Antibody Fv designs against a YolD-like family protein from Bacillaceae

Target sequence: MKDRGIMKWMPAFIQPEQMKMMKEAQADYYKLEKPVLDEHEIEEINSTILEAIEFTQEVTVTYFENGSFKPCMGYIHFLDQYNKHIRVMDKFEEVHRIKFEDIINVQII

Starting Fv, with the heavy chain (HC) and light chain (LC) each numbered sequentially: VH: QVQLVESGPGLVQPSQSLSITCTVSGFSLTDRAIHWVRQSPGKGLEWLGVIGRDGKKIYNAAFISRLSITKDNSKSQVFFKMNSLQPNDTAVYYCDRQKSGDESISYWGQGTLVTVSA VL: DVLMTQSPLSLPVSLGDQASISCRSSQTLLHNNVNVYVEWYLQKPGQSPKLLIYKVTNRAYGVPDRFSGSGSGTDFTLKISRVEAEDLGVYYCFQTFHDPPTFGGGTKLEIK

Modelled complex:
Amino acid sequence: MKDRGIMKWMPAFIQPEQMKMMKEAQADYYKLEKPVLDEHEIEEINSTILEAIEFTQEVTVTYFENGSFKPCMGYIHFLDQYNKHIRVMDKFEEVHRIKFEDIINVQII
Amino acid sequence: QVQLVESGPGLVQPSQSLSITCTVSGFSLTDRAIHWVRQSPGKGLEWLGVIGRDGKKIYNAAFISRLSITKDNSKSQVFFKMNSLQPNDTAVYYCDRQKSGDESISYWGQGTLVTVSA
Amino acid sequence: DVLMTQSPLSLPVSLGDQASISCRSSQTLLHNNVNVYVEWYLQKPGQSPKLLIYKVTNRAYGVPDRFSGSGSGTDFTLKISRVEAEDLGVYYCFQTFHDPPTFGGGTKLEIK
């Protein structure tokens, strides 16, 4: 029987070329460099997002923005492949849009 | 053009209830949460509570026994009610729409002064 | 509740000076080694508070680049590189990570 965990075959909503754009480094004495994720890390992110949606699990999304890492905590409300972002609903029912290319890590709480 | 306007009674007698209406324009209450904050000389800025886009309510525990926030999406109105007012509840009361992940701006009403007579 | 302690309470400056305002939280605002939800507001006389900085470092819409936020854990700073007359007022820090959200006590930026 084929593996039910073949979520890696799912059309990658976080595609490698989007992640390659993340290698822009900004030189600033208050800013970090944006990490470059390898294929394994991208696949883990994609897999965790799908799991969190399927089982309605709260996540912490770590993303890179304006020279630093930022957290976003909540439930993945929607996956928008056309506009290339996820929507995370926080504890106040406010929606946050996080571009696929900016996602560094997703951790189920 | 996003706008929030508070409308309240101005003067309240001790032990009475406060009712304030926040009327919003330029956006839908089905899309955004509305927070309530007050500002007093003795306590500064205090966060009171929030009503979410889907109607979830979170209240500051210090006020939960006497605070009720409701809304009517079709009227673009949020209703703030606080019972058992005392003179130290004298403050300017604000409704606000905090920033979203898409927009890096918050919108506050002008505030309404509520005085609780001694 | 998380106490947000600002210093100084009053900061007299000359126009063109650099200003630095400190905010310290009574509990860590670090989650998974990433700073969470610290905001800065400016309230000018007779006005409502206006957002300056969110998520520790991000400038709000229309906020000049002379404003910068920094910090980690329990210590957060707002800097103004060259104070202008429009910058005068009371600055508040604000955290939304711990319940309830709490404001700092304010720092009044005023002319020396």

All structures and effects described here come from computation, and none has been measured by experiment.

Design 1. The swap is LC Asn58Asp, in CDR-L2, where the asparagine hydrogen-bonds to target Glu65 and Lys70. There is reason to expect that it makes binding much stronger, and the variant becomes the working design. LC Asp58 forms a salt bridge with target Lys70 and a hydrogen bond with target Asn66. Pairing the lysine with a full negative charge probably outweighs the cost of sitting near the equally negative target Glu65.

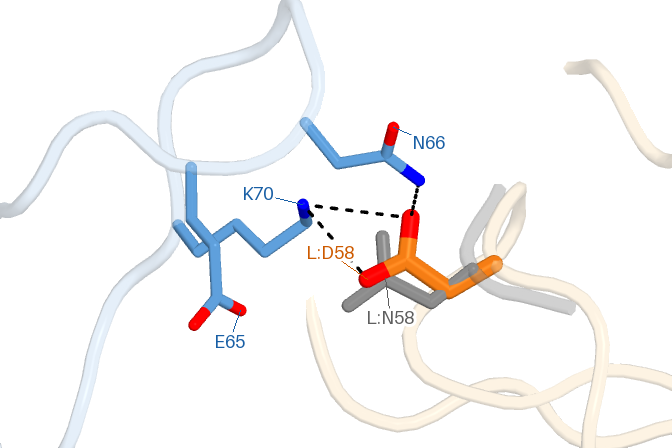
LC Asn58Asp beside target Glu65, Asn66 and Lys70, with the old side chain in gray, the new one in orange and target residues in blue. Here and below, any dashes link polar atoms that lie close in one sampled model; the text counts only contacts that most of the models share.

Design 2. The swaps are HC Asp54Glu + LC Phe97Leu. HC Asp54, in CDR-H2, has a backbone hydrogen bond to target Glu93, despite their like charges. LC Phe97, in CDR-L3, rests against target Met73 and has a backbone hydrogen bond to target Lys91. The pair is predicted to underperform the working design and is dropped. HC Glu54 keeps the bond and reaches target Met89, but LC Leu97 only grazes target Lys91, and LC Asn32 loses its hydrogen bond to target Gln107. The thinner LC contacts may explain the decline, though neither swap is tested alone.

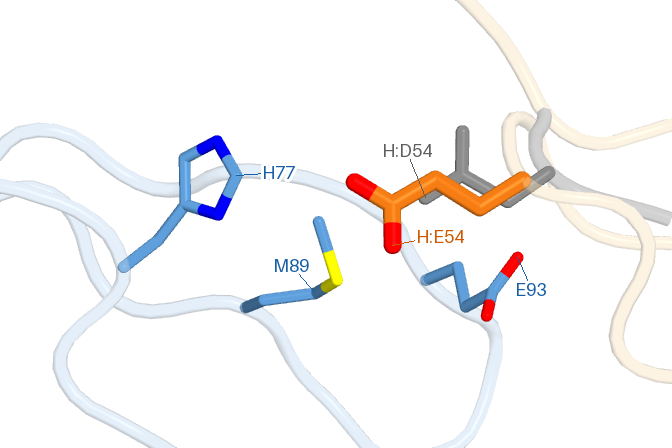
HC Asp54Glu with target His77, Met89 and Glu93.

Design 3. This design combines HC Gly52Phe + LC Asp58Glu + LC Asp99Gly. HC Gly52 lightly brushes target Phe92 and Glu93, while LC Asp58 and LC Asp99 form salt bridges with target Lys70 and Lys91, respectively. With these swaps, the Fv is expected to bind far worse, so the working design stands. No reliable binding arrangement emerges, leaving no new contacts to read. A phenyl ring may not fit where the glycine sits, a longer acid may be misplaced, and removing LC Asp99 forfeits a charge pair. Any of these could contribute.

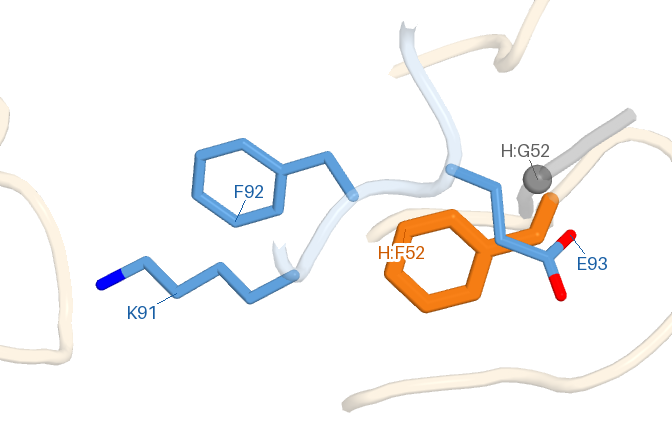
HC Gly52Phe overlaid on the earlier pose, with target Lys91, Phe92 and Glu93.

Design 4. Here the swaps are HC Asp54Glu + LC Val36Ser. HC Asp54 has its backbone bond to target Glu93, and LC Val36, in CDR-L1, lies against target Pro71. The variant is predicted to bind more avidly than the working design, and both swaps are carried forward. HC Glu54 keeps its bond and packs against target Glu93. LC Ser36 touches target Lys70 and Pro71 and hydrogen-bonds to the Pro71 backbone. A small hydroxyl side chain plausibly suits this exposed strand backbone, which valine's side chain cannot bond to. Still, HC Asp54Glu has now accompanied both a loss and a gain, and its own share is unknown.

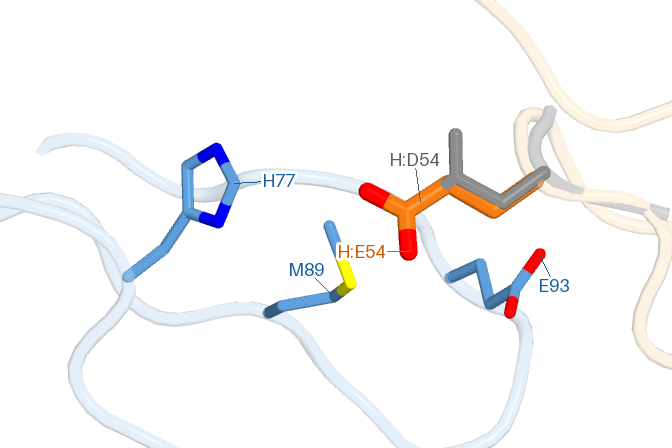
HC Asp54Glu near target His77, Met89 and Glu93.

Design 5. The swaps are HC His35Leu + HC Gly55Lys + HC Lys56Asn. HC His35 packs against target Phe92, and HC Gly55 has a backbone bond to target Glu93. HC Lys56 also bonds to and packs against that glutamate, and hydrogen-bonds to the backbone of target Lys91. Predicted affinity falls sharply, and the swaps are discarded. The complex cannot be modelled with confidence. All three positions serve the same short target loop, so its fit is probably disturbed. Glycine may allow a turn that lysine resists, and asparagine lacks lysine's reach, but the individual effects cannot be separated.

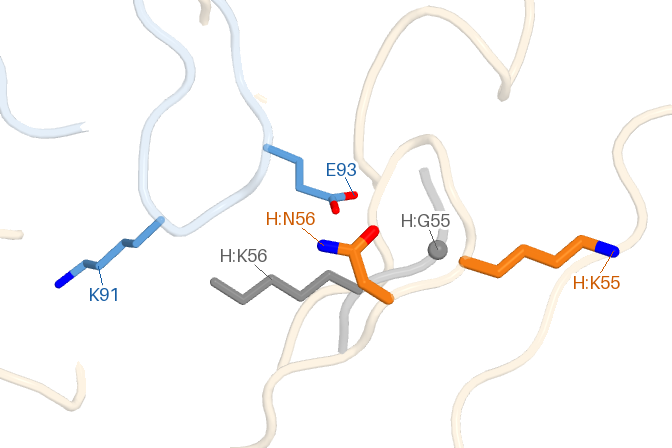
HC Lys56Asn and HC Gly55Lys overlaid on the earlier pose, with target Lys91 and Glu93.

Design 6. This design pairs LC Ser36Lys + LC Thr96Phe. LC Ser36 touches target Lys70 and Pro71 and bonds to the Pro71 backbone, while LC Thr96, in CDR-L3, has a backbone bond to target Lys91. There is reason to expect much weaker binding, and the working design is unchanged. No dependable pose is found. Both swaps put a large side chain in place of a small one, so crowding is a reasonable guess, and the new lysine also brings positive charge toward target Lys70.

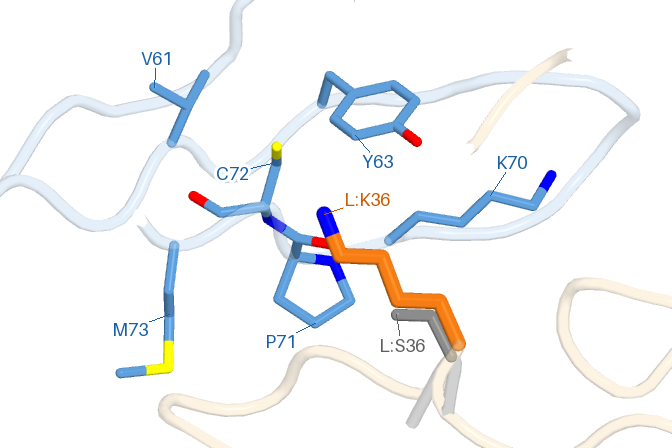
LC Ser36Lys overlaid on the earlier pose, with target Val61, Tyr63, Lys70, Pro71, Cys72 and Met73.

Design 7. The swaps are HC Arg32Tyr + LC Ser36Asn + LC Asp99Tyr. HC Arg32, in CDR-H1, forms a salt bridge with target Glu94, LC Ser36 bonds to the backbone of target Pro71, and LC Asp99 pairs with target Lys91. The set is predicted to fall far short of the working design and is not kept. Its placement on the target is too uncertain to assign contacts. Neutral tyrosines cannot replace either salt bridge, which is a likely cause, although the change at LC position 36 may also matter.

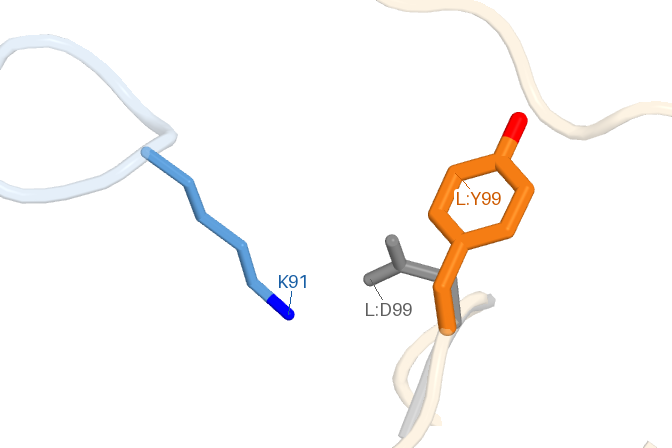
LC Asp99Tyr overlaid on the earlier pose, with target Lys91.

Design 8. LC Ser36Lys is now made alone, replacing the serine that touches target Lys70 and Pro71 and bonds to the Pro71 backbone. If this swap is made, the Fv is expected to bind worse, so serine stays. The lysine still packs against both residues, but the hydrogen bond is gone. That loss, along with like charge near target Lys70, probably accounts for the decline. The penalty is milder than in design 6, suggesting that LC Thr96Phe adds to the damage there.

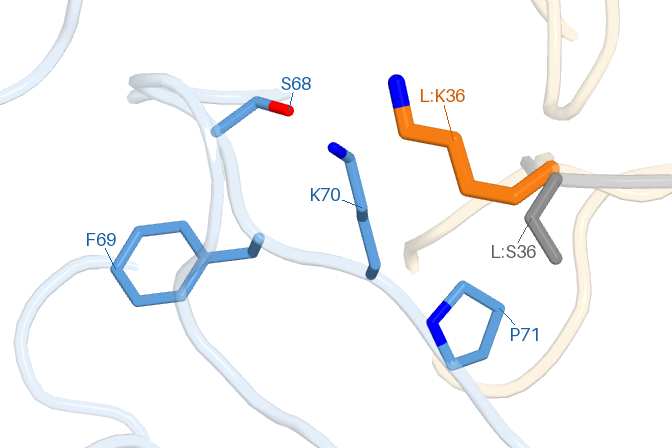
LC Ser36Lys with target Ser68, Phe69, Lys70 and Pro71, the old binder overlaid on the new pose.

Design 9. The swap is LC Val34Met, in CDR-L1, where valine sits against target Phe69, Lys70 and Pro71. The variant is expected to bind about as well as the working design, which keeps its valine. Methionine preserves those contacts and extends to target Thr62, but LC Asn32 loses its hydrogen bond to target Gln107. The patch seems to accept a longer nonpolar side chain, with the extra packing perhaps offset by the lost bond.

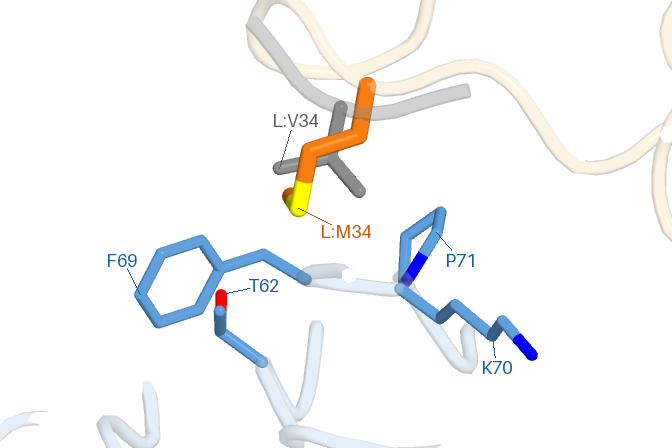
LC Val34Met with target Thr62, Phe69, Lys70 and Pro71.

Design 10. The swaps are HC Lys99Pro + LC Tyr37Asn + LC Phe97Leu. HC Lys99, in CDR-H3, has no persistent target contact. In the working design, LC Tyr37 packs against target Pro71 and LC Phe97 has a backbone bond to target Lys91. Predicted affinity goes up, and this variant becomes the working design. Neither HC Pro99 nor LC Asn37 holds a lasting contact, LC Leu97 retains the backbone bond, and LC Ser36 stops packing against target Pro71. The contacts do not explain the gain. Proline might stiffen CDR-H3, but no swap can be credited alone, and LC Phe97Leu also appears in the less favorable design 2.

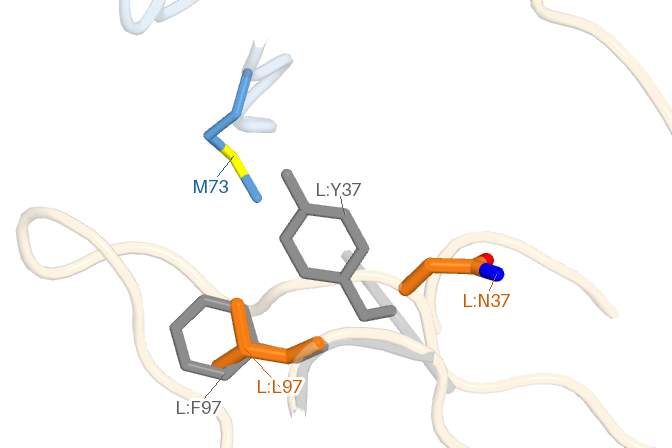
LC Phe97Leu and LC Tyr37Asn with target Met73, the old binder overlaid on the new pose.

Design 11. The swap is LC Leu30Tyr, at a CDR-L1 position with no consistent target contact. There is reason to expect binding that is neither stronger nor weaker, and leucine is retained. Tyrosine also fails to engage the target steadily, so its ring and hydroxyl apparently find nothing useful to do.

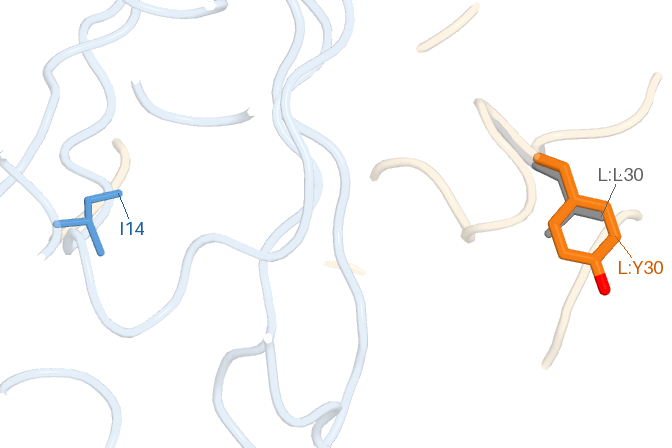
LC Leu30Tyr with target Ile14.

Design 12. LC Leu30Phe replaces the same leucine, which has no regular partner on the target. The variant is predicted to roughly match the working design and is not adopted. Phenylalanine gains no stable contact either. With or without a hydroxyl, an aromatic ring here seems to lie outside the effective interface.

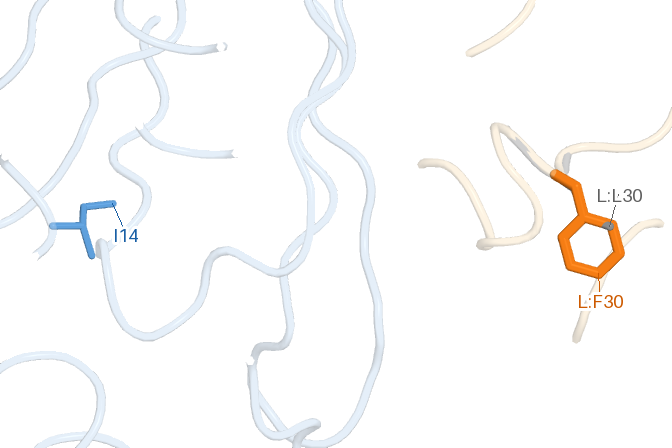
LC Leu30Phe with target Ile14.

Design 13. This design combines HC Arg53Lys + HC Gly101Val + HC Asp102Ser. HC Arg53 packs against target Met89, Glu93 and Val95, with a backbone bond to Glu93. In CDR-H3, HC Gly101 has a backbone bond to target His96, and HC Asp102 packs against target Arg97 and forms a salt bridge with it. With these swaps, the Fv is expected to bind worse, and none is kept. HC Lys53 retains the backbone bond but no longer packs against target Glu93. HC Val101 trades its bond for packing against target His96 and Arg97, HC Ser102 has no steady partner, and HC Glu54 loses touch with target Met89. The added nonpolar contact probably cannot repay the combined losses, which include a salt bridge.

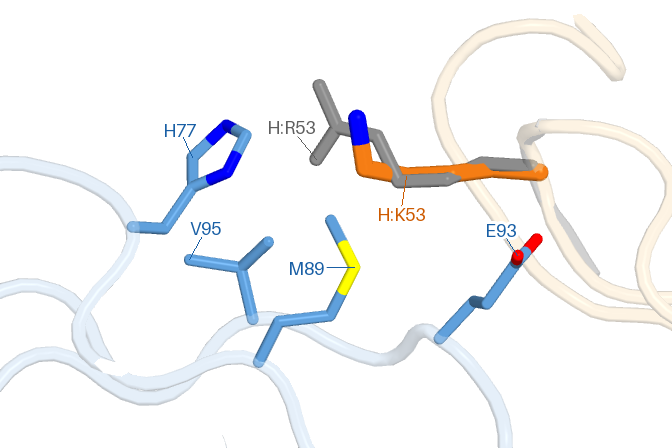
HC Arg53Lys with target His77, Met89, Glu93 and Val95.

Design 14. The swap is HC Ala33Lys, in CDR-H1, where alanine packs against target Glu94. The variant is predicted to bind far less avidly than the working design, so alanine stays. No trustworthy complex is obtained. Although a lysine beside a glutamate looks attractive by charge, there is probably too little room for its long side chain.

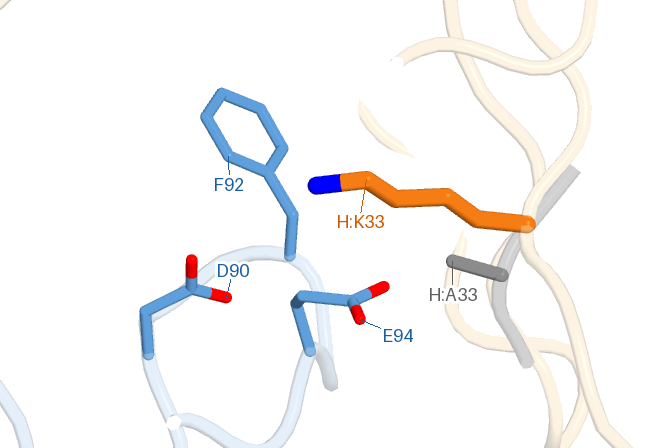
HC Ala33Lys overlaid near target Asp90, Phe92 and Glu94.

Design 15. HC Ala33Ser replaces the same alanine next to target Glu94. Predicted affinity stays about the same, and the working design is unchanged. Serine keeps the packing, adds a backbone bond to target Glu94 and hydrogen-bonds to the backbone of target Phe92. These bonds may only repay the cost of taking a hydroxyl out of water. Taken with design 14, this suggests that small size matters most here.

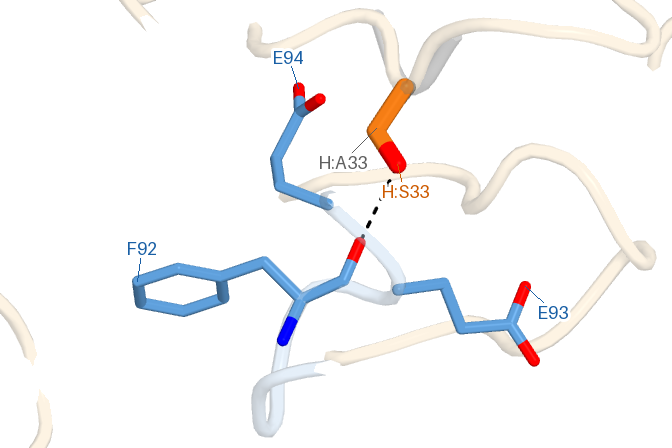
HC Ala33Ser with target Phe92, Glu93 and Glu94.

The best overall is design 10, which carries HC Asp54Glu + HC Lys99Pro + LC Val36Ser + LC Tyr37Asn + LC Asn58Asp + LC Phe97Leu. Its interface is modelled with confidence, and it is predicted to bind far better than the starting Fv.

Final sequence: VH: QVQLVESGPGLVQPSQSLSITCTVSGFSLTDRAIHWVRQSPGKGLEWLGVIGREGKKIYNAAFISRLSITKDNSKSQVFFKMNSLQPNDTAVYYCDRQPSGDESISYWGQGTLVTVSA VL: DVLMTQSPLSLPVSLGDQASISCRSSQTLLHNNVNSNVEWYLQKPGQSPKLLIYKVTDRAYGVPDRFSGSGSGTDFTLKISRVEAEDLGVYYCFQTLHDPPTFGGGTKLEIK

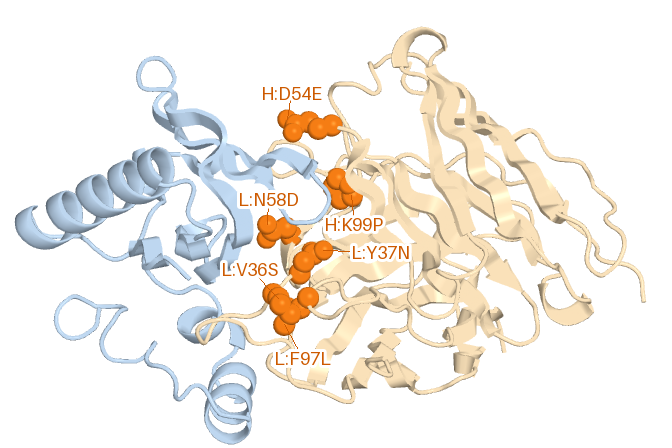
The whole final complex, with the target in pale blue, the Fv in pale orange and side chains that differ from the start as orange spheres.

The predictions favor a binder that holds two regions of this target. Along the strands around target Lys70 and Pro71, the best-supported choice is aspartate at LC position 58, the only swap shown to help alone. Valine or methionine at LC position 34 covers the nonpolar patch. Serine is preferred to lysine at LC position 36, although it is not among the final design's steady contacts. LC His31, Asn32 and Lys55 add hydrogen bonds to target Thr60, Gln107 and Tyr63, respectively.

From target Lys91 to Arg97, the favored designs keep complementary charges: LC Asp99 with target Lys91, HC Arg32 with target Glu94, and HC Asp102 with target Arg97. HC His35, Val50 and Ile58 and LC Pro101 surround target Phe92, while HC residues 53 to 56 hold target Glu93 through backbone bonds. HC position 33 is best kept as small as alanine or serine.

The predictions argue against lysine at HC position 33 or LC position 36. They also discourage removing those salt bridges, enlarging HC Gly52, Gly55 or Gly101, or putting a ring at LC position 96, though that evidence comes only from combined swaps. Aromatic side chains at LC position 30 bring no predicted benefit.